How does a small helical binder hold a surface where greasy side chains lie right beside charged ones? It must cover the nonpolar atoms without burying a charge that has no partner. That is the problem at the C-terminal end of a BTB domain-containing protein from Panagrolaimus davidi. All structures and binding outcomes here are predicted from models, not measured.

Target: MDISDVSLCVGGEEIKAHKLILYLHSPCLAAMIKQDDWETAGTTKIDIEGFAPLTVQKALEFMYTESIAQVDELQVDQMMELSRFATMFSISDLKDFVNNQIINAVNTATACQLANLSMEYNEDAIHTTALEFITKNLQAIKLDESFEKLSGENAKAILRML

Starting binder: MRRKVEEALKIYDDISRRYRKLISKYEELDDDDDDDDDELSEELEEIGEPKEIMSRALKAAIRIVAEEEEEEEERRRQ

Co-folded model of the target and the binder:
């Protein structure tokens, strides 16, 4: 019987979950649960701001199953947002899982956007991986349409590496 | 070619430094004082266009370096 006892309110949506699962995976979410009135029998509601519902759904999938089905089909910005969610709510296993998927899947179509996002989010390992990929694959990178999205700061860094 | 790349990097660094100084001024202002924000926003816009132009120039420089590496590698294979 999967009777939920907590709702994550995300962008006007309610995503039902179980307090125990959140408690086991996130010190930050556990602290929010502890503010619940122990004498009240109702479902706890937690507001999640700054994240898309899909991100929260994928984070929950990981908390329940320790994996994310078809993670390789997520777009770069979706994976980086999931990494940001894991950081904000201190879900270290999710962080390691997602960042390893990002690093292992860097390709010509994703490297420039990853360089931009990883620099913005201070993700040093992803950033280094993206810049190394770009410098080692310049012939393909210069022809890919995503190259025009590369930031000036990353372009400067690449020029100094060449 | 490398001289032109170095000049572009210096120009980009100068523009970026000026932009960071403006952002620092914005952070020093009281968030409740909207009149100062209008003047600062105009200064940021004035610097933003050259910064974007130089960003495109740096990417063009990367393409040029990539072409030079391709031509040099081809000569080594002959």
């Amino acid at each position: 019987m999967d009777i939920s006892d907590v709702s994550l309110c995300v962008g006007g949506e309610e995503i039902k979950a179980h307090k125990l699962i959140l408690y086991l995976h996130s010190p930050c979410l556990a602290a929010m649960i502890k503010q619940d009135d122990w004498e009240t029998a109702g479902t706890t509601k937690i507001d999640i701001e700054g994240f898309a519902p899909l991100t929260v759904q994928k984070a929950l999938e990981f908390m329940y199953t320790e994996s994310i089905a078809q993670v390789d089909e997520l777009q770069v910005d979706q994976m980086m947002e999931l990494s940001r969610f894991a950081t904000m709510f201190s879900i270290s296993d999710l962080k390691d899982f997602v960042n390893n998927q990002i690093i292992n899947a860097v390709n010509t179509a994703t490297a420039c956007q990853l360089a931009n996002l990883s620099m913005e989010y201070n993700e040093d390992a992803i950033h280094t991986t993206a810049l190394e990929f770009i410098t080692k694959n310049l012939q393909a990178i210069k022809l890919d349409e995503s190259f025009e999205k590369l930031s000036g700061e990353n372009a400067k860094a690449i020029l100094r590496m060449l | 070619m490398r001289r032109k790349v170095e000049e572009a990097l210096k120009i980009y660094d100068d523009i970026s430094r000026r932009y960071r100084k403006l952002i620092s001024k914005y952070e020093e202002l009281d968030d409740d004082d909207d009149d100062d924000d209008d003047e600062l926003s105009e200064e940021l816009e004035e610097i933003g266009e050259p910064k974007e132009i130089m960003s495109r120039a740096l990417k063009a420089a990367i393409r040029i370096v990539a072409e030079e590496e391709e031509e040099e590698e081809e000569r080594r294979r002959q």

Substitutions are always in the 78-residue binder, and residues numbered above 100 are the target's. Each mutant is built on the baseline, the best design so far, and compared with it.

Q: What does S16R do in binder helix 1?

A: The predicted effect is negative. Ser16 only grazes the target's Glu153. Arginine might seem a natural partner for that acid, but the mutant has no reliable pose, so contacts cannot explain the loss.

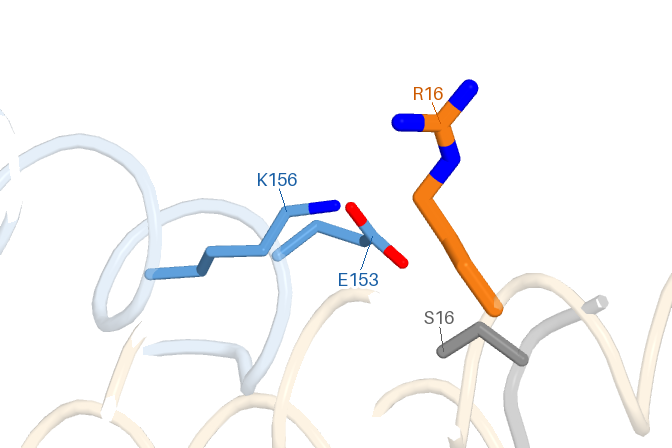
S16R overlaid on the baseline pose near Glu153 and Lys156, with the old side chain gray, the new one orange and target residues blue. Here and below, any dashes link polar atoms that lie close in one sampled model; the text counts only contacts that most of the models share.

Q: How does I62Q/A66S/E70K, all in helix 2, fare?

A: The predicted effect is strongly negative, and the pose becomes uncertain. In the baseline, Ile62 sits against the target's Phe147, Ala155, Ile158 and Leu159, Ala66 against Leu138, and Glu70 forms a salt bridge with Lys142. Putting polar groups on nonpolar surface is a likely cost, though no substitution is tested alone.

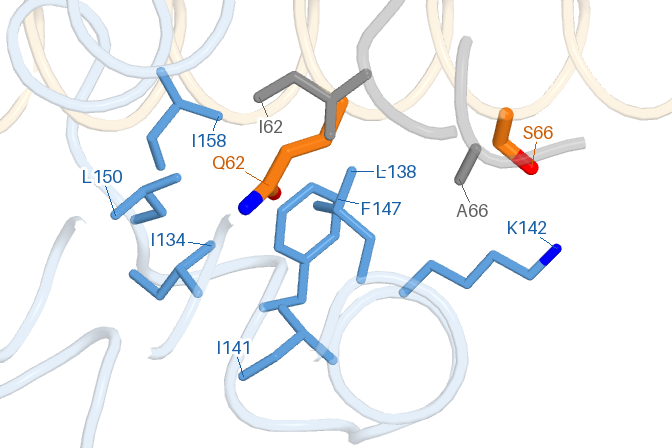
I62Q and A66S overlaid on the baseline pose near the target's Leu138, Phe147 and Ile158.

Q: What about E70Y alone?

A: The predicted effect is neutral, and the baseline stays. Tyrosine keeps the packing on the target's Gln139 and gives up the salt bridge to Lys142, which therefore seems dispensable.

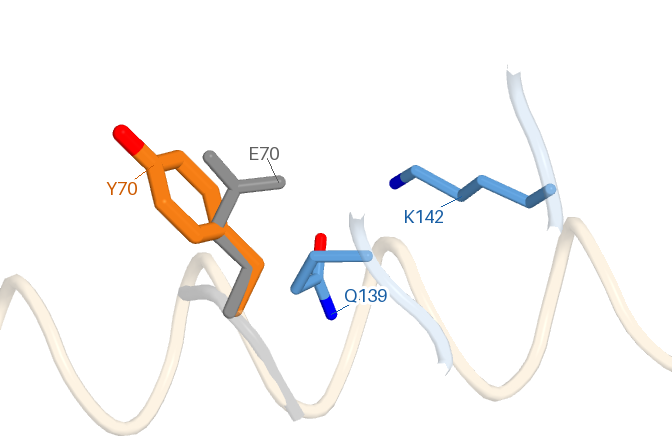
E70Y beside the target's Gln139 and Lys142.

Q: What follows from S55L/E67Y in helix 2?

A: A large negative predicted effect, with no dependable pose. Ser55 merely brushes the target's Gly152, as Glu67 does Lys142. Added bulk may crowd the interface, but those light contacts do not reveal which substitution is responsible.

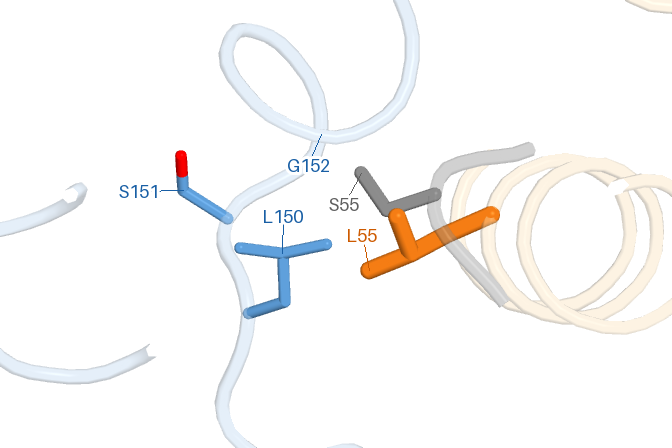
S55L beside the target's Leu150, Ser151 and Gly152.

Q: How does Y12K in helix 1 compare?

A: Its predicted effect is negative. Tyr12 lies over the target's Gly152 and Glu153 and hydrogen-bonds to the Glu153 backbone. The mutant cannot be placed with confidence; flexible lysine is probably a poor stand-in for a flat ring with a hydroxyl.

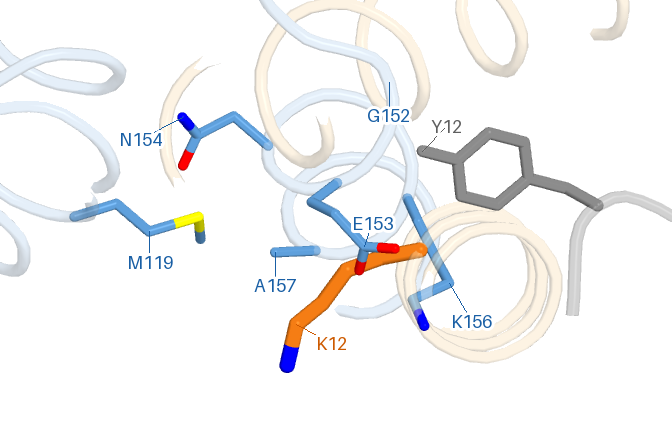
Y12K overlaid on the baseline pose near the target's Gly152, Glu153 and Lys156.

Q: What happens with K59V in helix 2?

A: The predicted effect is positive, and this mutant becomes the baseline. Lys59 packs on the target's Phe147, Glu148 and Leu150 and hydrogen-bonds to the backbone of the last two. Valine still packs on Phe147 and Glu148, while the binder's Arg56 takes over the backbone bonds and Ile62 gains contact with Leu138. A compact nonpolar residue apparently suits this spot when a neighbor can supply the polar bonds.

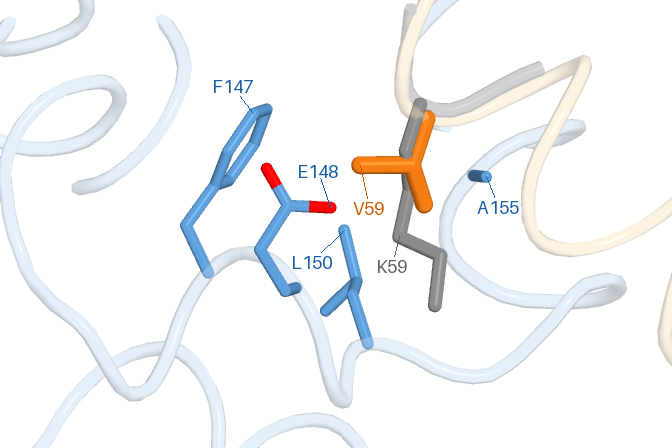
K59V among the target's Phe147, Glu148, Leu150 and Ala155.

Q: What is the effect of E67S/E69Q in helix 2?

A: It is predicted to be negative. Before and after, position 67 hardly meets the target's Lys142 and position 69 hardly meets Leu162. The binder's Val59 loses its packing on Glu148, hinting at a small shift, but the cause is unclear.

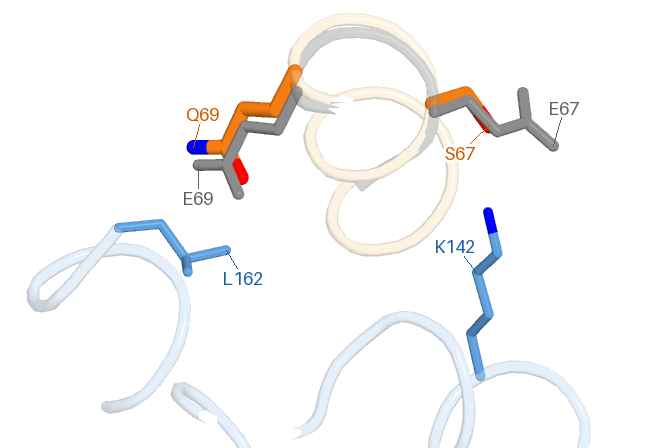
E67S and E69Q near the target's Lys142 and Leu162.

Q: How does I62A/E67Q turn out?

A: The predicted effect is heavily negative, and no trustworthy pose remains. Ile62 fills a patch made of the target's Leu138, Phe147, Ala155, Ile158 and Leu159, whereas Glu67 only skims Lys142. Alanine is probably too small for that patch, although the pair leaves this unproven.

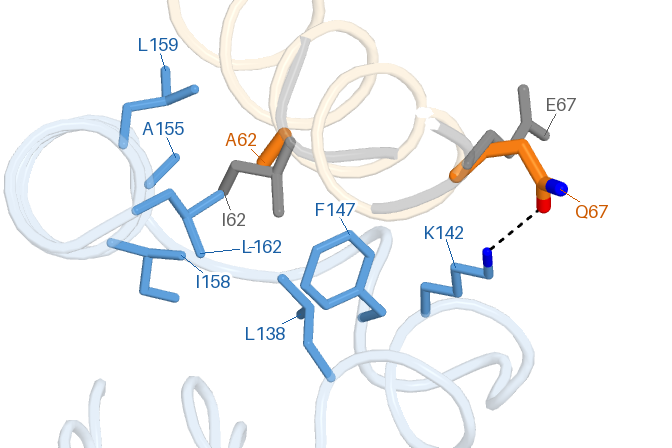
I62A and E67Q near the target's Leu138, Lys142, Phe147, Ile158 and Leu159.

Q: What does S16M do?

A: Here the predicted effect is positive, and Met16 is carried forward. Like serine, it has only glancing contact with the target's Glu153, though the binder's Val59 now reaches Leu150. The benefit may be indirect. Methionine favors helices, but so does arginine, so that alone cannot explain their opposite outcomes.

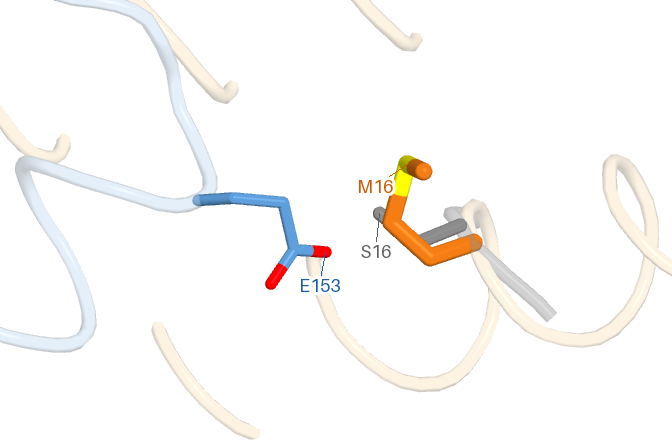
S16M beside the target's Glu153.

Q: Where does Y12D/A66E leave the design?

A: The predicted effect is sharply negative, with the pose unresolved. In the baseline, Tyr12 packs on the target's Gly152, Glu153 and Lys156 and hydrogen-bonds to Glu153, while Ala66 fits against Leu138 with a backbone bond to Gln139. Aspartate could repel Glu153, and glutamate could press a charge against Leu138. Either or both may matter.

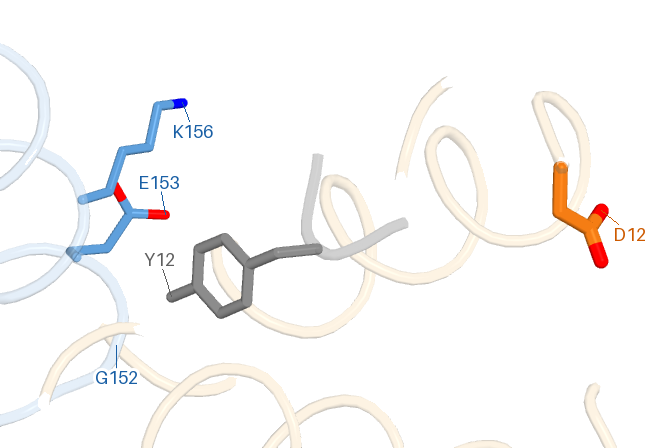
Y12D overlaid on the baseline pose near the target's Gly152, Glu153 and Lys156.

Q: What about Y12F/E27K in helix 1?

A: This mutant has a negative predicted effect. Phenylalanine preserves the packing on the target's Gly152, Glu153 and Lys156 but loses the hydrogen bonds to Glu153. Position 27 makes no lasting target contact in either form, so the missing hydroxyl is the likelier cause.

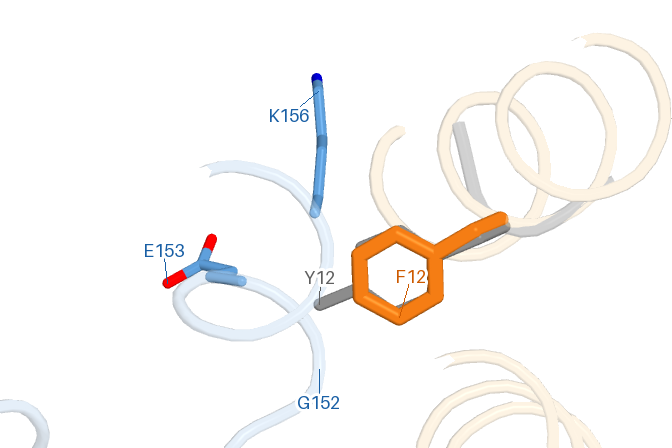
Y12F against the target's Gly152, Glu153 and Lys156.

Q: How does I62H/R63K fare?

A: The predicted effect is negative and large, and the model finds no convincing pose. Histidine brings a polar ring to the greasy patch under Ile62. Arg63 packs on the target's Phe147, bonds to the Lys142 backbone and forms a salt bridge with Glu148; lysine keeps the charge but may not manage all these roles. Their separate costs are unknown.

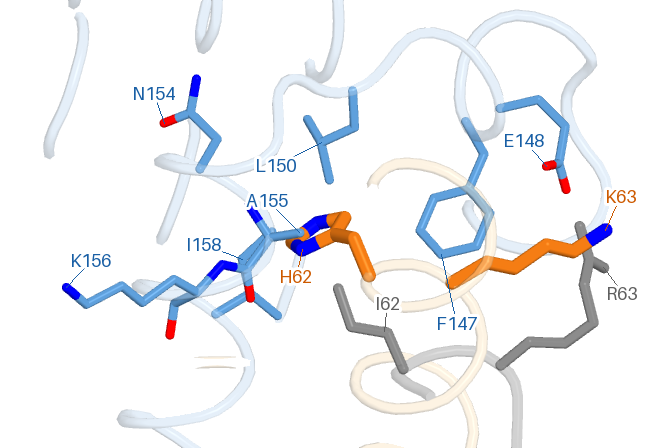
I62H and R63K overlaid on the baseline pose near the target's Phe147, Glu148 and Ile158.

Q: What comes of L9I/E69R, one substitution in each helix?

A: A positive predicted effect, so both join the baseline. Leu9 at this stage packs only on the target's Lys156, while isoleucine also reaches Leu159 and Arg160. Arg69 packs on Leu162, where glutamate has no stable contact. The binder's Tyr12 loses its contact with Lys156, but broader coverage plausibly outweighs that. Neither substitution can take the credit alone.

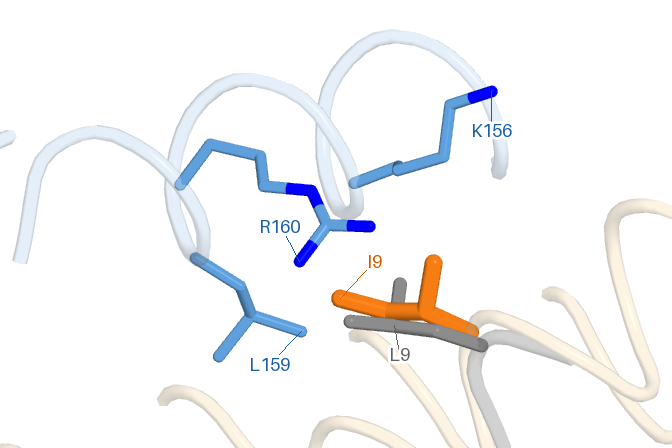
L9I against the target's Lys156, Leu159 and Arg160.

Q: What does the charge reversal E70R do?

A: Its predicted effect is neutral, and Glu70 stays. Arginine still packs on the target's Gln139 but places a positive charge near Lys142. The binder's Glu67 now pairs with that lysine, which may compensate. As with tyrosine, the Gln139 contact survives and the outcome holds.

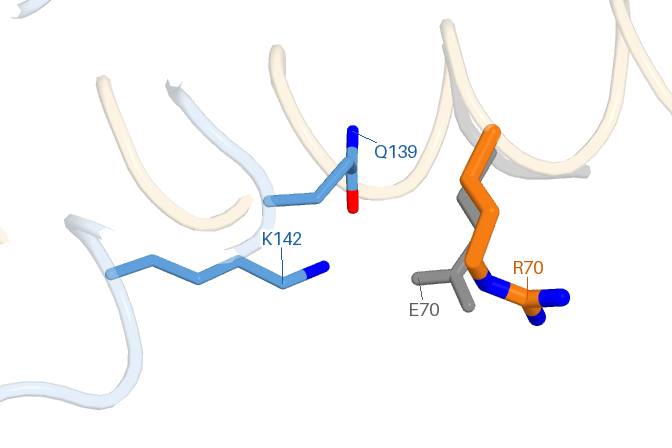
E70R beside the target's Gln139 and Lys142.

Q: How does V5I/D37R/R77H compare?

A: The predicted effect is positive, and all three are kept. In helix 1, Ile5 packs on the target's Leu159 just as valine does, perhaps more fully with its extra carbon. Positions 37 and 77 in helix 2 have no persistent target contact before or after, so the contacts do not settle the source of the gain.

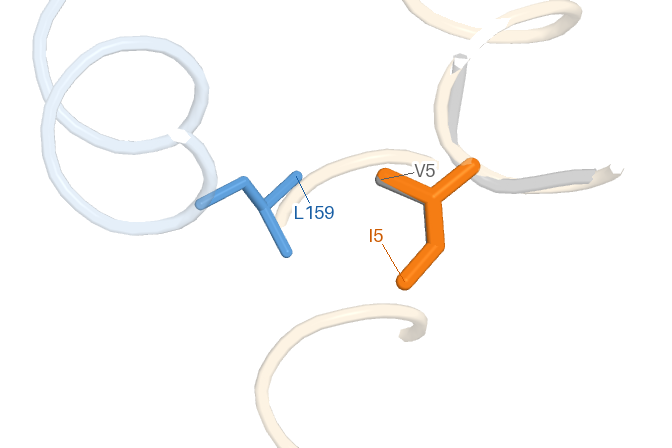
V5I against the target's Leu159.

Q: What happens with L58E in helix 2?

A: The predicted effect is severely negative, leaving no credible pose. Leu58 packs on the target's Lys156 and Leu159. Glutamate might in principle pair with the lysine, but it probably replaces needed nonpolar packing with a partly buried charge.

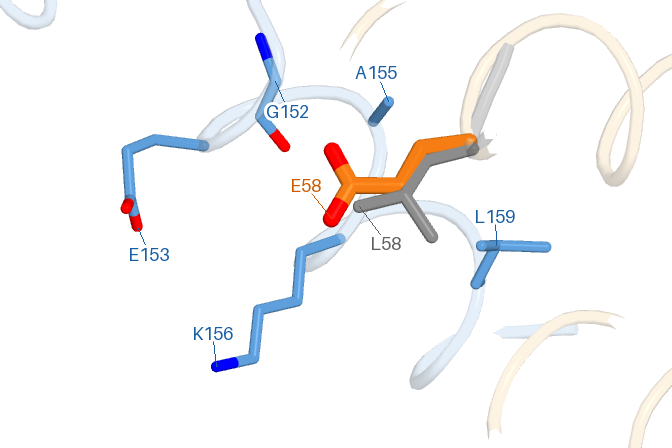
L58E near the target's Ala155, Lys156 and Leu159.

The best design carries V5I/L9I/S16M/D37R/K59V/E69R/R77H. It is predicted to bind far better than the start, with a confidently modelled interface.

Final binder: MRRKIEEAIKIYDDIMRRYRKLISKYEELDDDDDDDRDELSEELEEIGEPKEIMSRALVAAIRIVAEEREEEEERRHQ

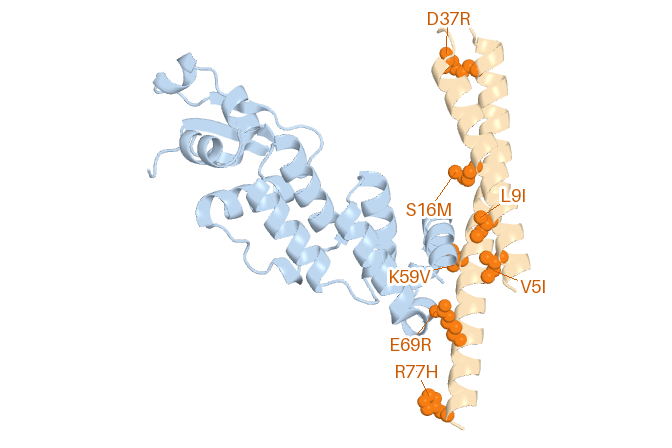
The whole final complex, with the target pale blue, the binder pale orange and side chains that differ from the start as orange spheres.

The predictions favor a nonpolar center on this target. The binder's Ile62 covers Phe147, Ala155, Ile158 and Leu159, and Ile5, Leu58 and Ala61 also close around Leu159. Val59 meets Phe147, Val65 meets Leu162, small Ala66 fits against Leu138, and Ile9 lies along Lys156 and Arg160.

Around that center, they favor polar groups with specific partners. The binder's Tyr12 offers a ring to Gly152 and a hydrogen bond to Glu153. Arg56, Arg63 and Arg69 bond to the target's backbone, and Arg63 also pairs with Glu148. The binder's Glu6, Asp13 and Arg20 pair with the target's Arg160, Lys156 and Glu153, respectively. Position 70 tolerates glutamate, tyrosine or arginine, and position 16 does better with methionine than with serine or arginine.

The predictions argue against an acid at 58 and against replacing Tyr12. On the less direct evidence of combined substitutions, they also disfavor small or polar residues at 62, polar ones at 66, and added bulk at 55 and 67 together.